# Substitutions at an antibody interface with Shewanella TonB

The target is the energy transducer TonB from Shewanella, possibly a single domain of it: MDKATQHCQVIGNMRPWSVDQEQRPLFRAVPGYPIQYARMSREGWVNVEVTVNEQGFVSHVEVLDSKGGKQFETETVKAVSKWRYAPKFVDGKPVSAKTWSKISCTL

The starting binder is an antibody Fv: VH: QVQLQQSGPRLVRPSQTLSLTCAISGDSISDTYSRWSWIRQSPSRGLEWLGRTYYQSNWNNDYAVSVKSRITVNPDTSRNQFTLQLNSVTPEDTALYYCARTHRRRGEGSSFAFDYWGQGTLVTVSS VL: QSALTQPASVSGSPGQSITISCTGTSSDGVNINLLNWYQQHPDKAPKVLLYEVSKRPSGVSSRFSGSKSGNTASLTISGLQAEDQADYHCSSYSFTPVYVFGGGTKLTVL

Co-folded model of the target and the binder:
């Protein structure tokens, strides 16, 4: 029970008013909770920009903002780099495009 | 106080490479919360962001699509400065060039605004 | 075509309030929630007035305020002063290119 309550999960984030319509997540592993931060009862979040290439793989992760400490950023980038998407299509061709995600780590 | 000091030639011939330098004081170019950009301004196009460099785990670059094939922005950590190289220039590249910083504050949210600008360098591309 | 559209010019008399608009016109993902405003006097670099629509940096007068509605952000200058005569630029963070600027607005104080 106690281990099941500490976790990181993807939640809503700021979006442009012209929302991405063709980049759908296929697989999104969540970050591991940093052990040192869990011991300290430290919570946090990370807002990332994810570049999804023409093959649906994450080619770059930029940390746009965060709270709670750098280990949340490190674990988030590691997990997000493994995400998979259906790529965005323009005129029937897949294109590289960016999307945003926020990851929250609570106890 | 952050200051950005630009230098470089003001006249460049067509087909050559435009090269400018931005020296930083009051901040470190490798600060993981800072992003270092080049922006130009012309009467016909207004302000136009060209590209950036920043350090997050490794050095990273982003470039505007309109110049992506011709632009390089490089950090120089030993001199605390960064450079713009724009290859194969034409008269359409004549503009006032600025370097500028965006900076996110840890734990206070982030800013995507350019809070410090260099003084500007008018570069003319002409035979 | 700029992804952000501003009027080319606006004018007002001292003491009046004026508003400058900045409207997103592109499907390229311009984020109105991250819209910034800059003031630029002749022969000087732009200076940030507002960020994230309405947030004001330290040292910027409270006469400058910002708002948004739909795809349009607005800069309002109250108590217009002669020193406010300048060019005003909006910008936003975007997916491609990473940053985008509006075309600029020349404010004339009559």
């Amino acid at each position: 029970m106690d281990k099941a309550t500490q976790h990181c999960q993807v939640i809503g984030n700021m979006r442009p008013w012209s929302v991405d319509q063709e980049q759908r997540p296929l697989f999104r592993a969540v970050p591991g909770y940093p052990i040192q931060y869990a011991r300290m009862s430290r919570e946090g979040w990370v807002n990332v920009e994810v570049t999804v290439n023409e093959q649906g793989f994450v080619s770059h992760v930029e940390v746009l903002d965060s709270k709670g400490g750098k280990q949340f950023e490190t674990e988030t980038v590691k997990a997000v780099s493994k995400w998979r998407y259906a790529p965005k299509f323009v005129d029937g061709k897949p294109v590289s495009a960016k999307t945003w995600s926020k990851i929250s780590c609570t106890l | 106080q952050v200051q950005l000091q630009q230098s470089g030639p003001r006249l460049v011939r067509p087909s050559q490479t435009l090269s400018l330098t931005c020296a930083i004081s009051g901040d470190s170019i490798s600060d993981t919360y800072s992003r270092w950009s080049w922006i130009r301004q012309s009467p016909s196009r207004g302000l136009e962001w060209l590209g950036r460099t920043y350090y997050q785990s490794n050095w990273n670059n982003d470039y505007a699509v309109s110049v992506k094939s011709r632009i390089t922005v490089n950090p120089d950590t030993s001199r605390n400065q960064f450079t713009l190289q724009l290859n194969s220039v034409t008269p359409e590249d004549t503009a006032l060039y600025y370097c500028a910083r965006t900076h996110r504050r840890r734990g206070e949210g982030s800013s995507f605004a350019f809070d410090y600008w260099g003084q500007g360098t008018l570069v003319t591309v002409s035979s | 075509q700029s992804a952000l559209t501003q009027p080319a010019s606006v004018s007002g008399s001292p003491g009046q309030s004026i508003t400058i608009s900045c409207t997103g016109t592109s499907s390229d993902g311009v984020n109105i929630n991250l819209l910034n405003w800059y003031q630029q006097h002749p022969d000087k670099a732009p200076k940030v007035l507002l960020y994230e629509v309405s947030k004001r940096p330290s040292g910027v007068s409270s006469r400058f305020s910002g708002s948004k509605s739909g795809n349009t952000a607005s800069l309002t200058i109250s108590g217009l002063q002669a020193e406010d005569q300048a060019d005003y630029h909006c910008s936003s963070y975007s997916f491609t290119p990473v940053y985008v600027f509006g075309g600029g607005t020349k404010l004339t104080v009559l």

The site centers on target strands that carry acidic Glu49, Glu62 and Asp65 alongside His60, Leu64, Lys98 and Trp100. A helix adds Lys70 and Glu73, and a loop adds Pro16 and Trp17. Binder residues take the prefix H: or L: for the heavy or light chain, while target residues have none. Numbering is sequential along each chain.

All structures and changes in binding described here come from computation, with none measured. Each variant is compared with the baseline, the best design up to that point.

## 1. L:F95D

With L:F95D, in CDR-L3, predicted binding is weaker. L:Phe95 lies against Pro16, Lys98, Thr99 and Trp100, and the variant cannot be placed reliably on the target. A small, charged aspartate probably replaces the ring's broad nonpolar contact poorly, even with Lys98 nearby.

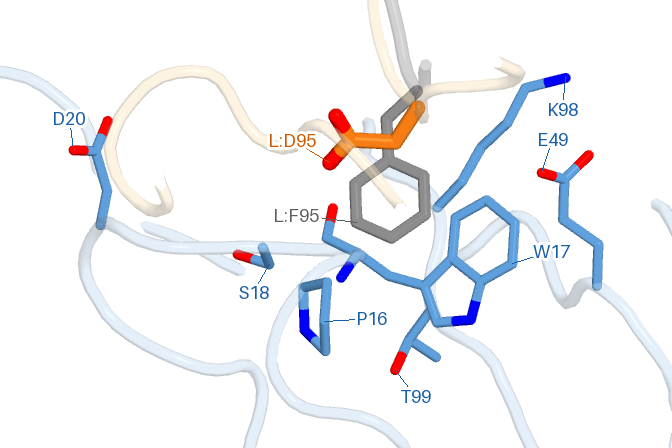
L:F95D, with the old side chain in gray, the new one in orange and target residues, including Pro16, Lys98 and Thr99, in blue. Each close-up shows one of several predicted models, with close polar atoms joined by dashes; the discussion ignores those that don't recur across predictions.

## 2. L:G29Y

The CDR-L1 substitution L:G29Y weakens predicted binding. L:Gly29 only grazes Pro16, and the position of the tyrosine is uncertain, so the contacts do not explain the loss.

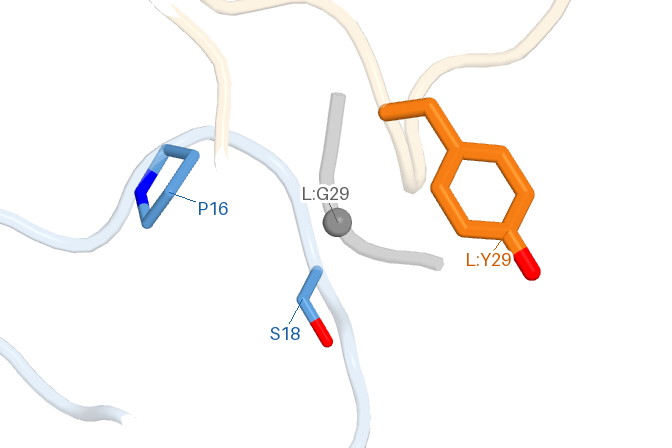
L:G29Y beside target Pro16 and Ser18.

## 3. L:G29V/L:N31S

Predicted binding is weaker for the CDR-L1 pair L:G29V/L:N31S. In the baseline, L:Gly29 brushes Pro16, while L:Asn31 rests on Pro16 and Trp100. The variant gives no dependable structure. A shorter serine might lose the asparagine's packing, but the effects of the two substitutions cannot be separated.

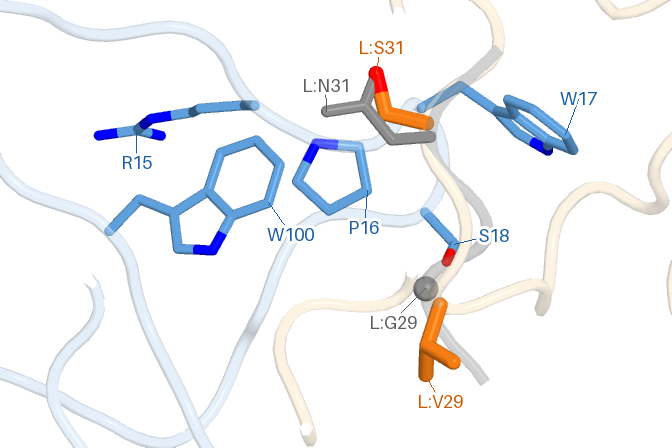
L:G29V/L:N31S overlaid on the baseline pose, near target Pro16, Trp17 and Trp100.

## 4. H:S110N

H:S110N, in CDR-H3, gives weaker predicted binding. H:Ser110 fits against Asp65 and hydrogen-bonds to it through its own backbone. Asparagine has the same backbone groups, but its larger side chain may prevent so close an approach. No trustworthy model of the variant is available to confirm this.

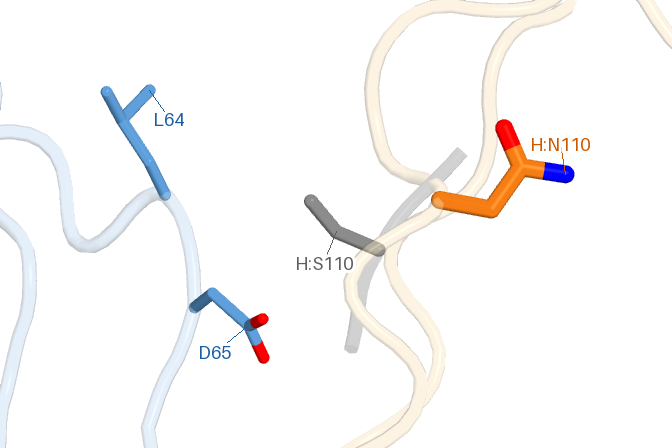
H:S110N with target Leu64 and Asp65.

## 5. L:S26H

After L:S26H, in CDR-L1, predicted binding is weaker. L:Ser26 has no consistent contact with the target, and the histidine variant has no well-defined bound arrangement. The cause remains unclear.

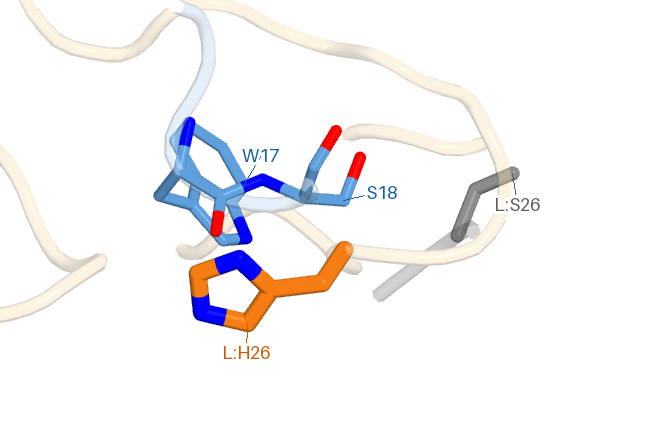
L:S26H superimposed on the baseline pose, with target Trp17 and Ser18.

## 6. L:Y93Q

The CDR-L3 variant L:Y93Q is predicted to bind more weakly. L:Tyr93 hydrogen-bonds to Glu49 and packs against both that residue and Trp100. Glutamine can also donate hydrogen bonds, but it is shorter and offers less surface. It plausibly struggles to serve both partners, although its placement is uncertain.

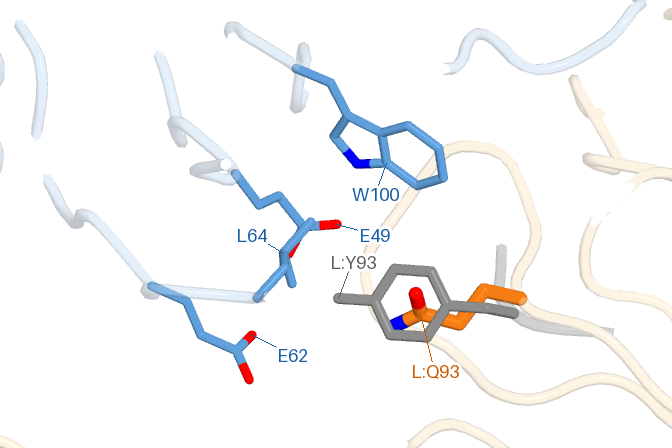
L:Y93Q laid onto the baseline pose, among target Glu49, Glu62, Leu64 and Trp100.

## 7. L:G29W

L:G29W leaves predicted binding about the same and is not kept. A glancing contact of glycine with Pro16 becomes an equally marginal one of tryptophan with Trp17. Elsewhere, H:Arg104 gains packing against Asp65 and L:Asp28 against Ser18, while H:Ser110 loses its backbone hydrogen bond to Asp65 and L:Asn31 leaves Trp100. These shifts may cancel. Since tryptophan is tolerated, bulk alone cannot explain the result with tyrosine.

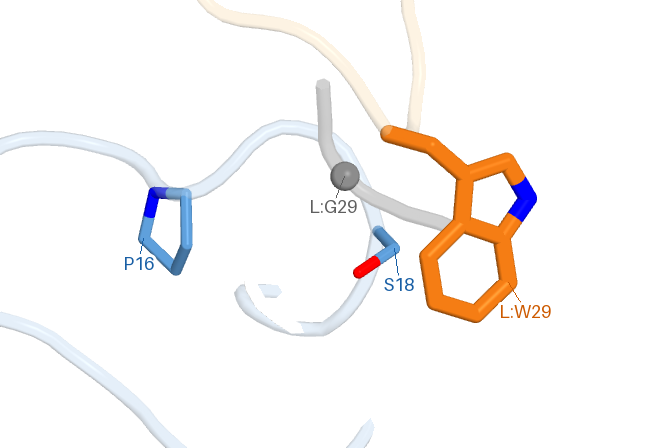
L:G29W near target Pro16 and Ser18.

## 8. L:N31I

Predicted binding weakens with L:N31I. The asparagine's partners, Pro16 and Trp100, might seem to suit a hydrophobic residue, yet the isoleucine variant yields no reliable pose. Together with variant 3, this suggests that asparagine's particular shape and polarity suit this part of CDR-L1.

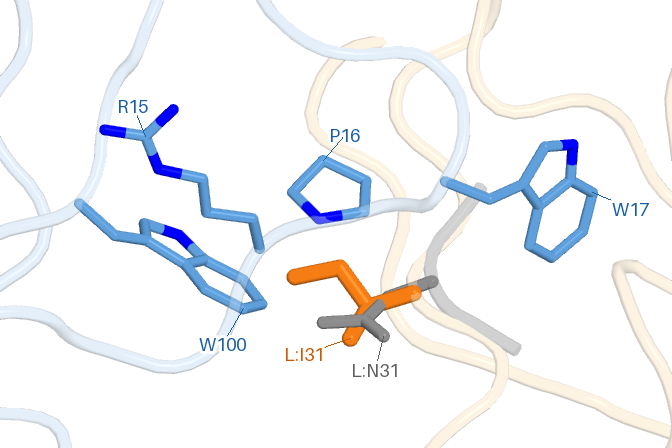
L:N31I overlaid on the baseline pose, with target Arg15, Pro16, Trp17 and Trp100.

## 9. H:Y33N/H:G109S

The combination H:Y33N/H:G109S makes predicted binding weaker. H:Tyr33 in CDR-H1 just reaches Glu73, and H:Gly109 in CDR-H3 skims Asp65. Such light contacts explain little, and the variant's geometry is unresolved. Either substitution could disturb the shape of its loop.

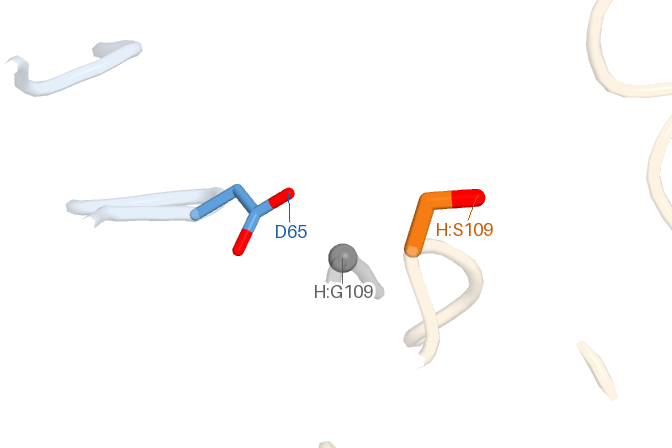
H:G109S laid onto the baseline pose, beside target Asp65.

## 10. H:N60Y

With H:N60Y, in CDR-H2, predicted binding is stronger. Both the asparagine and the tyrosine lie against the target's His60, but an aromatic ring probably gives the imidazole a broader surface to rest on. The gain comes despite lost packing between H:Ser110 and Asp65 and between L:Asn31 and Trp100. This variant replaces the starting design as the baseline.

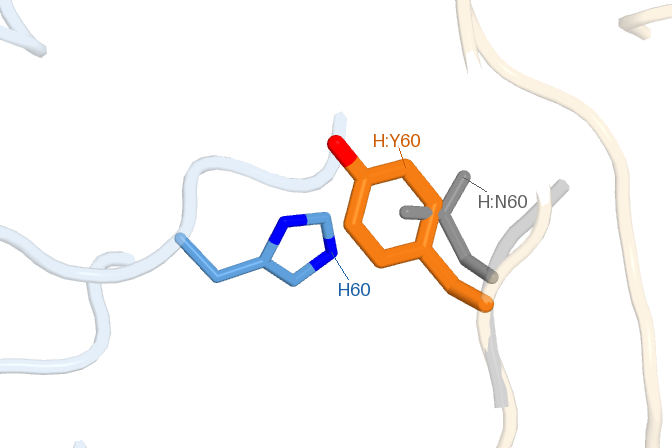
H:N60Y next to target His60.

## 11. H:T32S/L:V98P

H:T32S/L:V98P strengthens predicted binding, and both substitutions are carried forward. In CDR-H1, H:Thr32 only brushes Lys70, whereas H:Ser32 hydrogen-bonds to it, perhaps because the hydroxyl turns more freely without the adjacent methyl group. Position L:98 in CDR-L3 makes no lasting target contact as valine or proline, though proline could stiffen the loop. Neither substitution is tested alone, so the credit cannot be assigned.

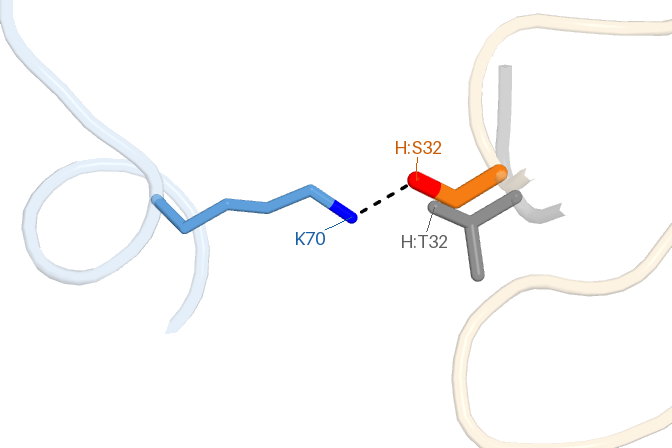
H:T32S with target Lys70.

## 12. H:Y54F/H:F112V

Predicted binding is far weaker with H:Y54F/H:F112V. In the baseline, H:Tyr54 of CDR-H2 hydrogen-bonds to His60 and leans on Glu62, while H:Phe112 of CDR-H3 covers Leu64. The first substitution removes the hydroxyl and the second shrinks a hydrophobic side chain. Either or both could account for the loss, and the variant cannot be modelled with confidence.

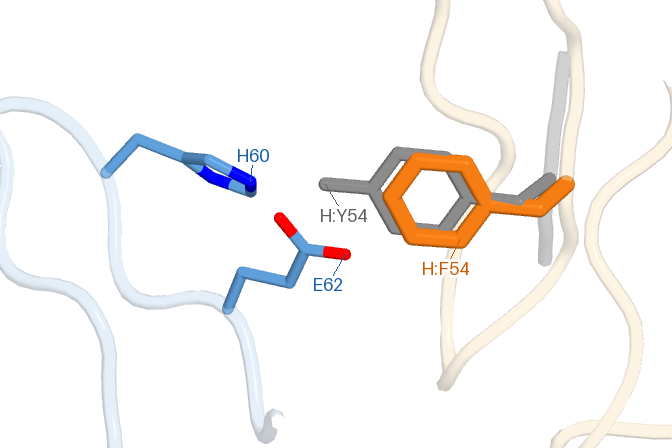
H:Y54F superimposed on the baseline pose, with target His60 and Glu62.

## 13. L:Y93R

L:Y93R gives stronger predicted binding and joins the baseline. Tyrosine hydrogen-bonds to Glu49 and rests against Trp100. Arginine keeps the Trp100 contact and forms salt bridges with both Glu49 and Glu62. Its length and positive charge appear to suit acids lying beside an aromatic ring, in a way that the shorter, neutral glutamine does not. This seems to outweigh the loss of a backbone hydrogen bond from L:Gly29 to Trp17 and of packing between L:Phe95 and Glu49.

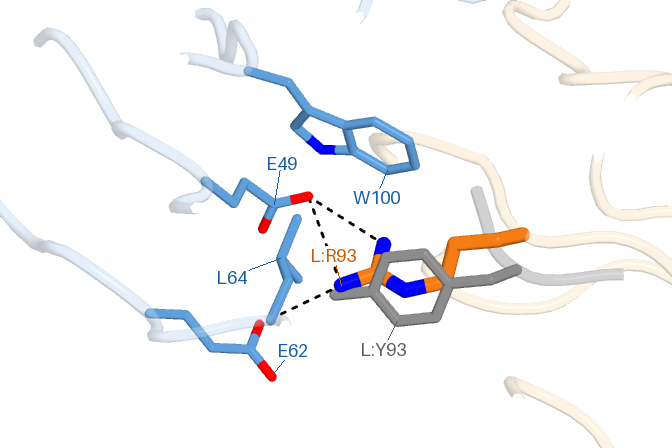
L:Y93R among target Glu49, Glu62, Leu64 and Trp100.

## 14. L:S26Y

Predicted binding is essentially unchanged by L:S26Y, and the baseline stands. L:Ser26 now lightly touches Trp17, whereas tyrosine makes no persistent target contact. Nearby, the backbone of L:Val30 gains a hydrogen bond to Trp17. The contacts do not show why tyrosine is tolerated here when histidine, on the starting design, is not.

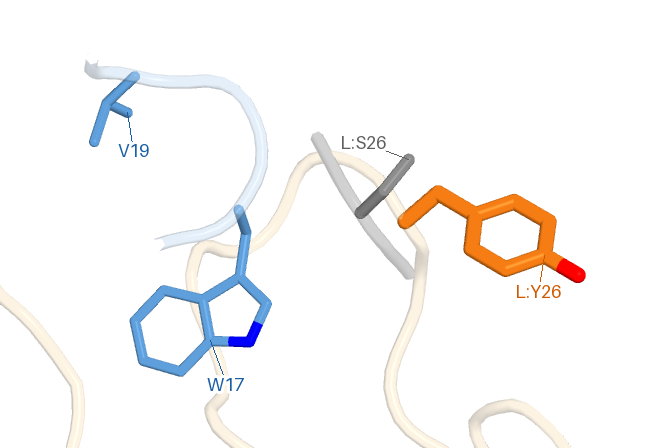
L:S26Y near target Trp17 and Val19.

## 15. L:V30A

L:V30A, in CDR-L1, makes little difference to predicted binding and is not adopted. In this baseline the valine only skims Pro16 and Trp17, and alanine retains a faint contact with Trp17. There is probably little packing to lose by trimming the side chain.

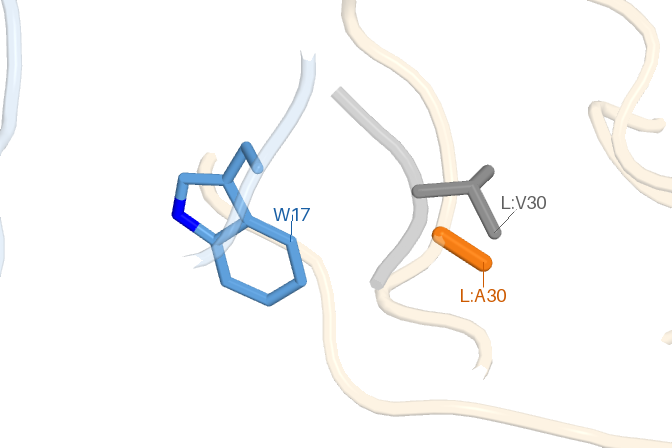
L:V30A beside target Trp17.

## 16. H:R52F/L:R93K

For H:R52F/L:R93K, predicted binding is much weaker. H:Arg52 in CDR-H2 forms a salt bridge with Glu62, while phenylalanine there finds no stable partner on the target. L:Lys93 keeps the arginine's salt bridge with Glu49 and its packing against Trp100, but not the bridge to Glu62. New packing of H:Arg104 against Val63 does not compensate. Reduced charge pairing at Glu62 is the likely cause, though each substitution's share is unknown.

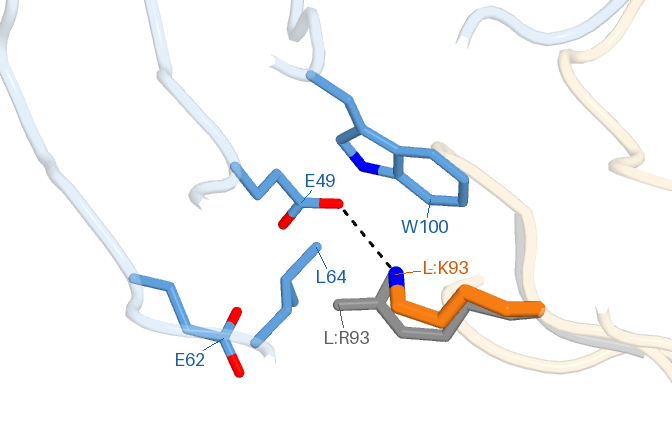
L:R93K with target Glu49, Glu62, Leu64 and Trp100.

## The resulting design

The best design overall is variant 13, which carries H:T32S/H:N60Y/L:Y93R/L:V98P. Its predicted binding is far stronger than that of the starting design, and its interface is modelled with confidence.

Its sequence is: VH: QVQLQQSGPRLVRPSQTLSLTCAISGDSISDSYSRWSWIRQSPSRGLEWLGRTYYQSNWYNDYAVSVKSRITVNPDTSRNQFTLQLNSVTPEDTALYYCARTHRRRGEGSSFAFDYWGQGTLVTVSS VL: QSALTQPASVSGSPGQSITISCTGTSSDGVNINLLNWYQQHPDKAPKVLLYEVSKRPSGVSSRFSGSKSGNTASLTISGLQAEDQADYHCSSRSFTPPYVFGGGTKLTVL

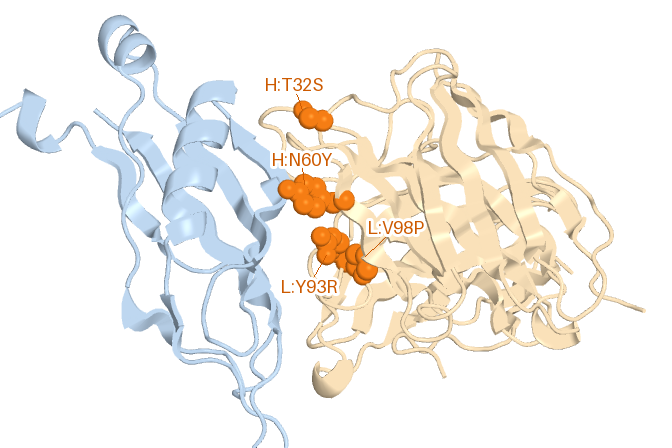
The whole final complex, with the target in pale blue, the binder in pale orange and the side chains that differ from the start as orange spheres.

## What this target wants from a binder

The predictions favor long, positively charged side chains facing the target's glutamates. Glu62 pairs with H:Arg35, H:Arg52 and L:Arg93, and the last also reaches Glu49 while lying against Trp100. H:Arg104 pairs with Glu73 on the helix, although neither it nor H:Arg35 is tested by substitution.

Around these charges, the predictions favor aromatic rings: H:Tyr60 against His60, and L:Phe95 against Pro16 and the stretch from Lys98 to Trp100. H:Tyr54 at His60 and H:Phe112 at Leu64 are best retained, on evidence from their joint replacement. Small polar residues suit the close approaches, with H:Ser110 at Asp65 and L:Asn31 beside Trp17. H:Ser32 at Lys70 is supported only in combination with L:Pro98.

The predictions disfavor aspartate at L:95, glutamine at L:93, isoleucine at L:31 and asparagine at H:110. The largest predicted losses come from paired substitutions that strip salt bridges from Glu62, or that remove both the H:Tyr54 hydroxyl and the H:Phe112 ring. At the edge of the interface, none of the substitutions tried at L:26, L:29 or L:30 strengthens predicted binding, and some weaken it, so a position with little contact is not necessarily free to change.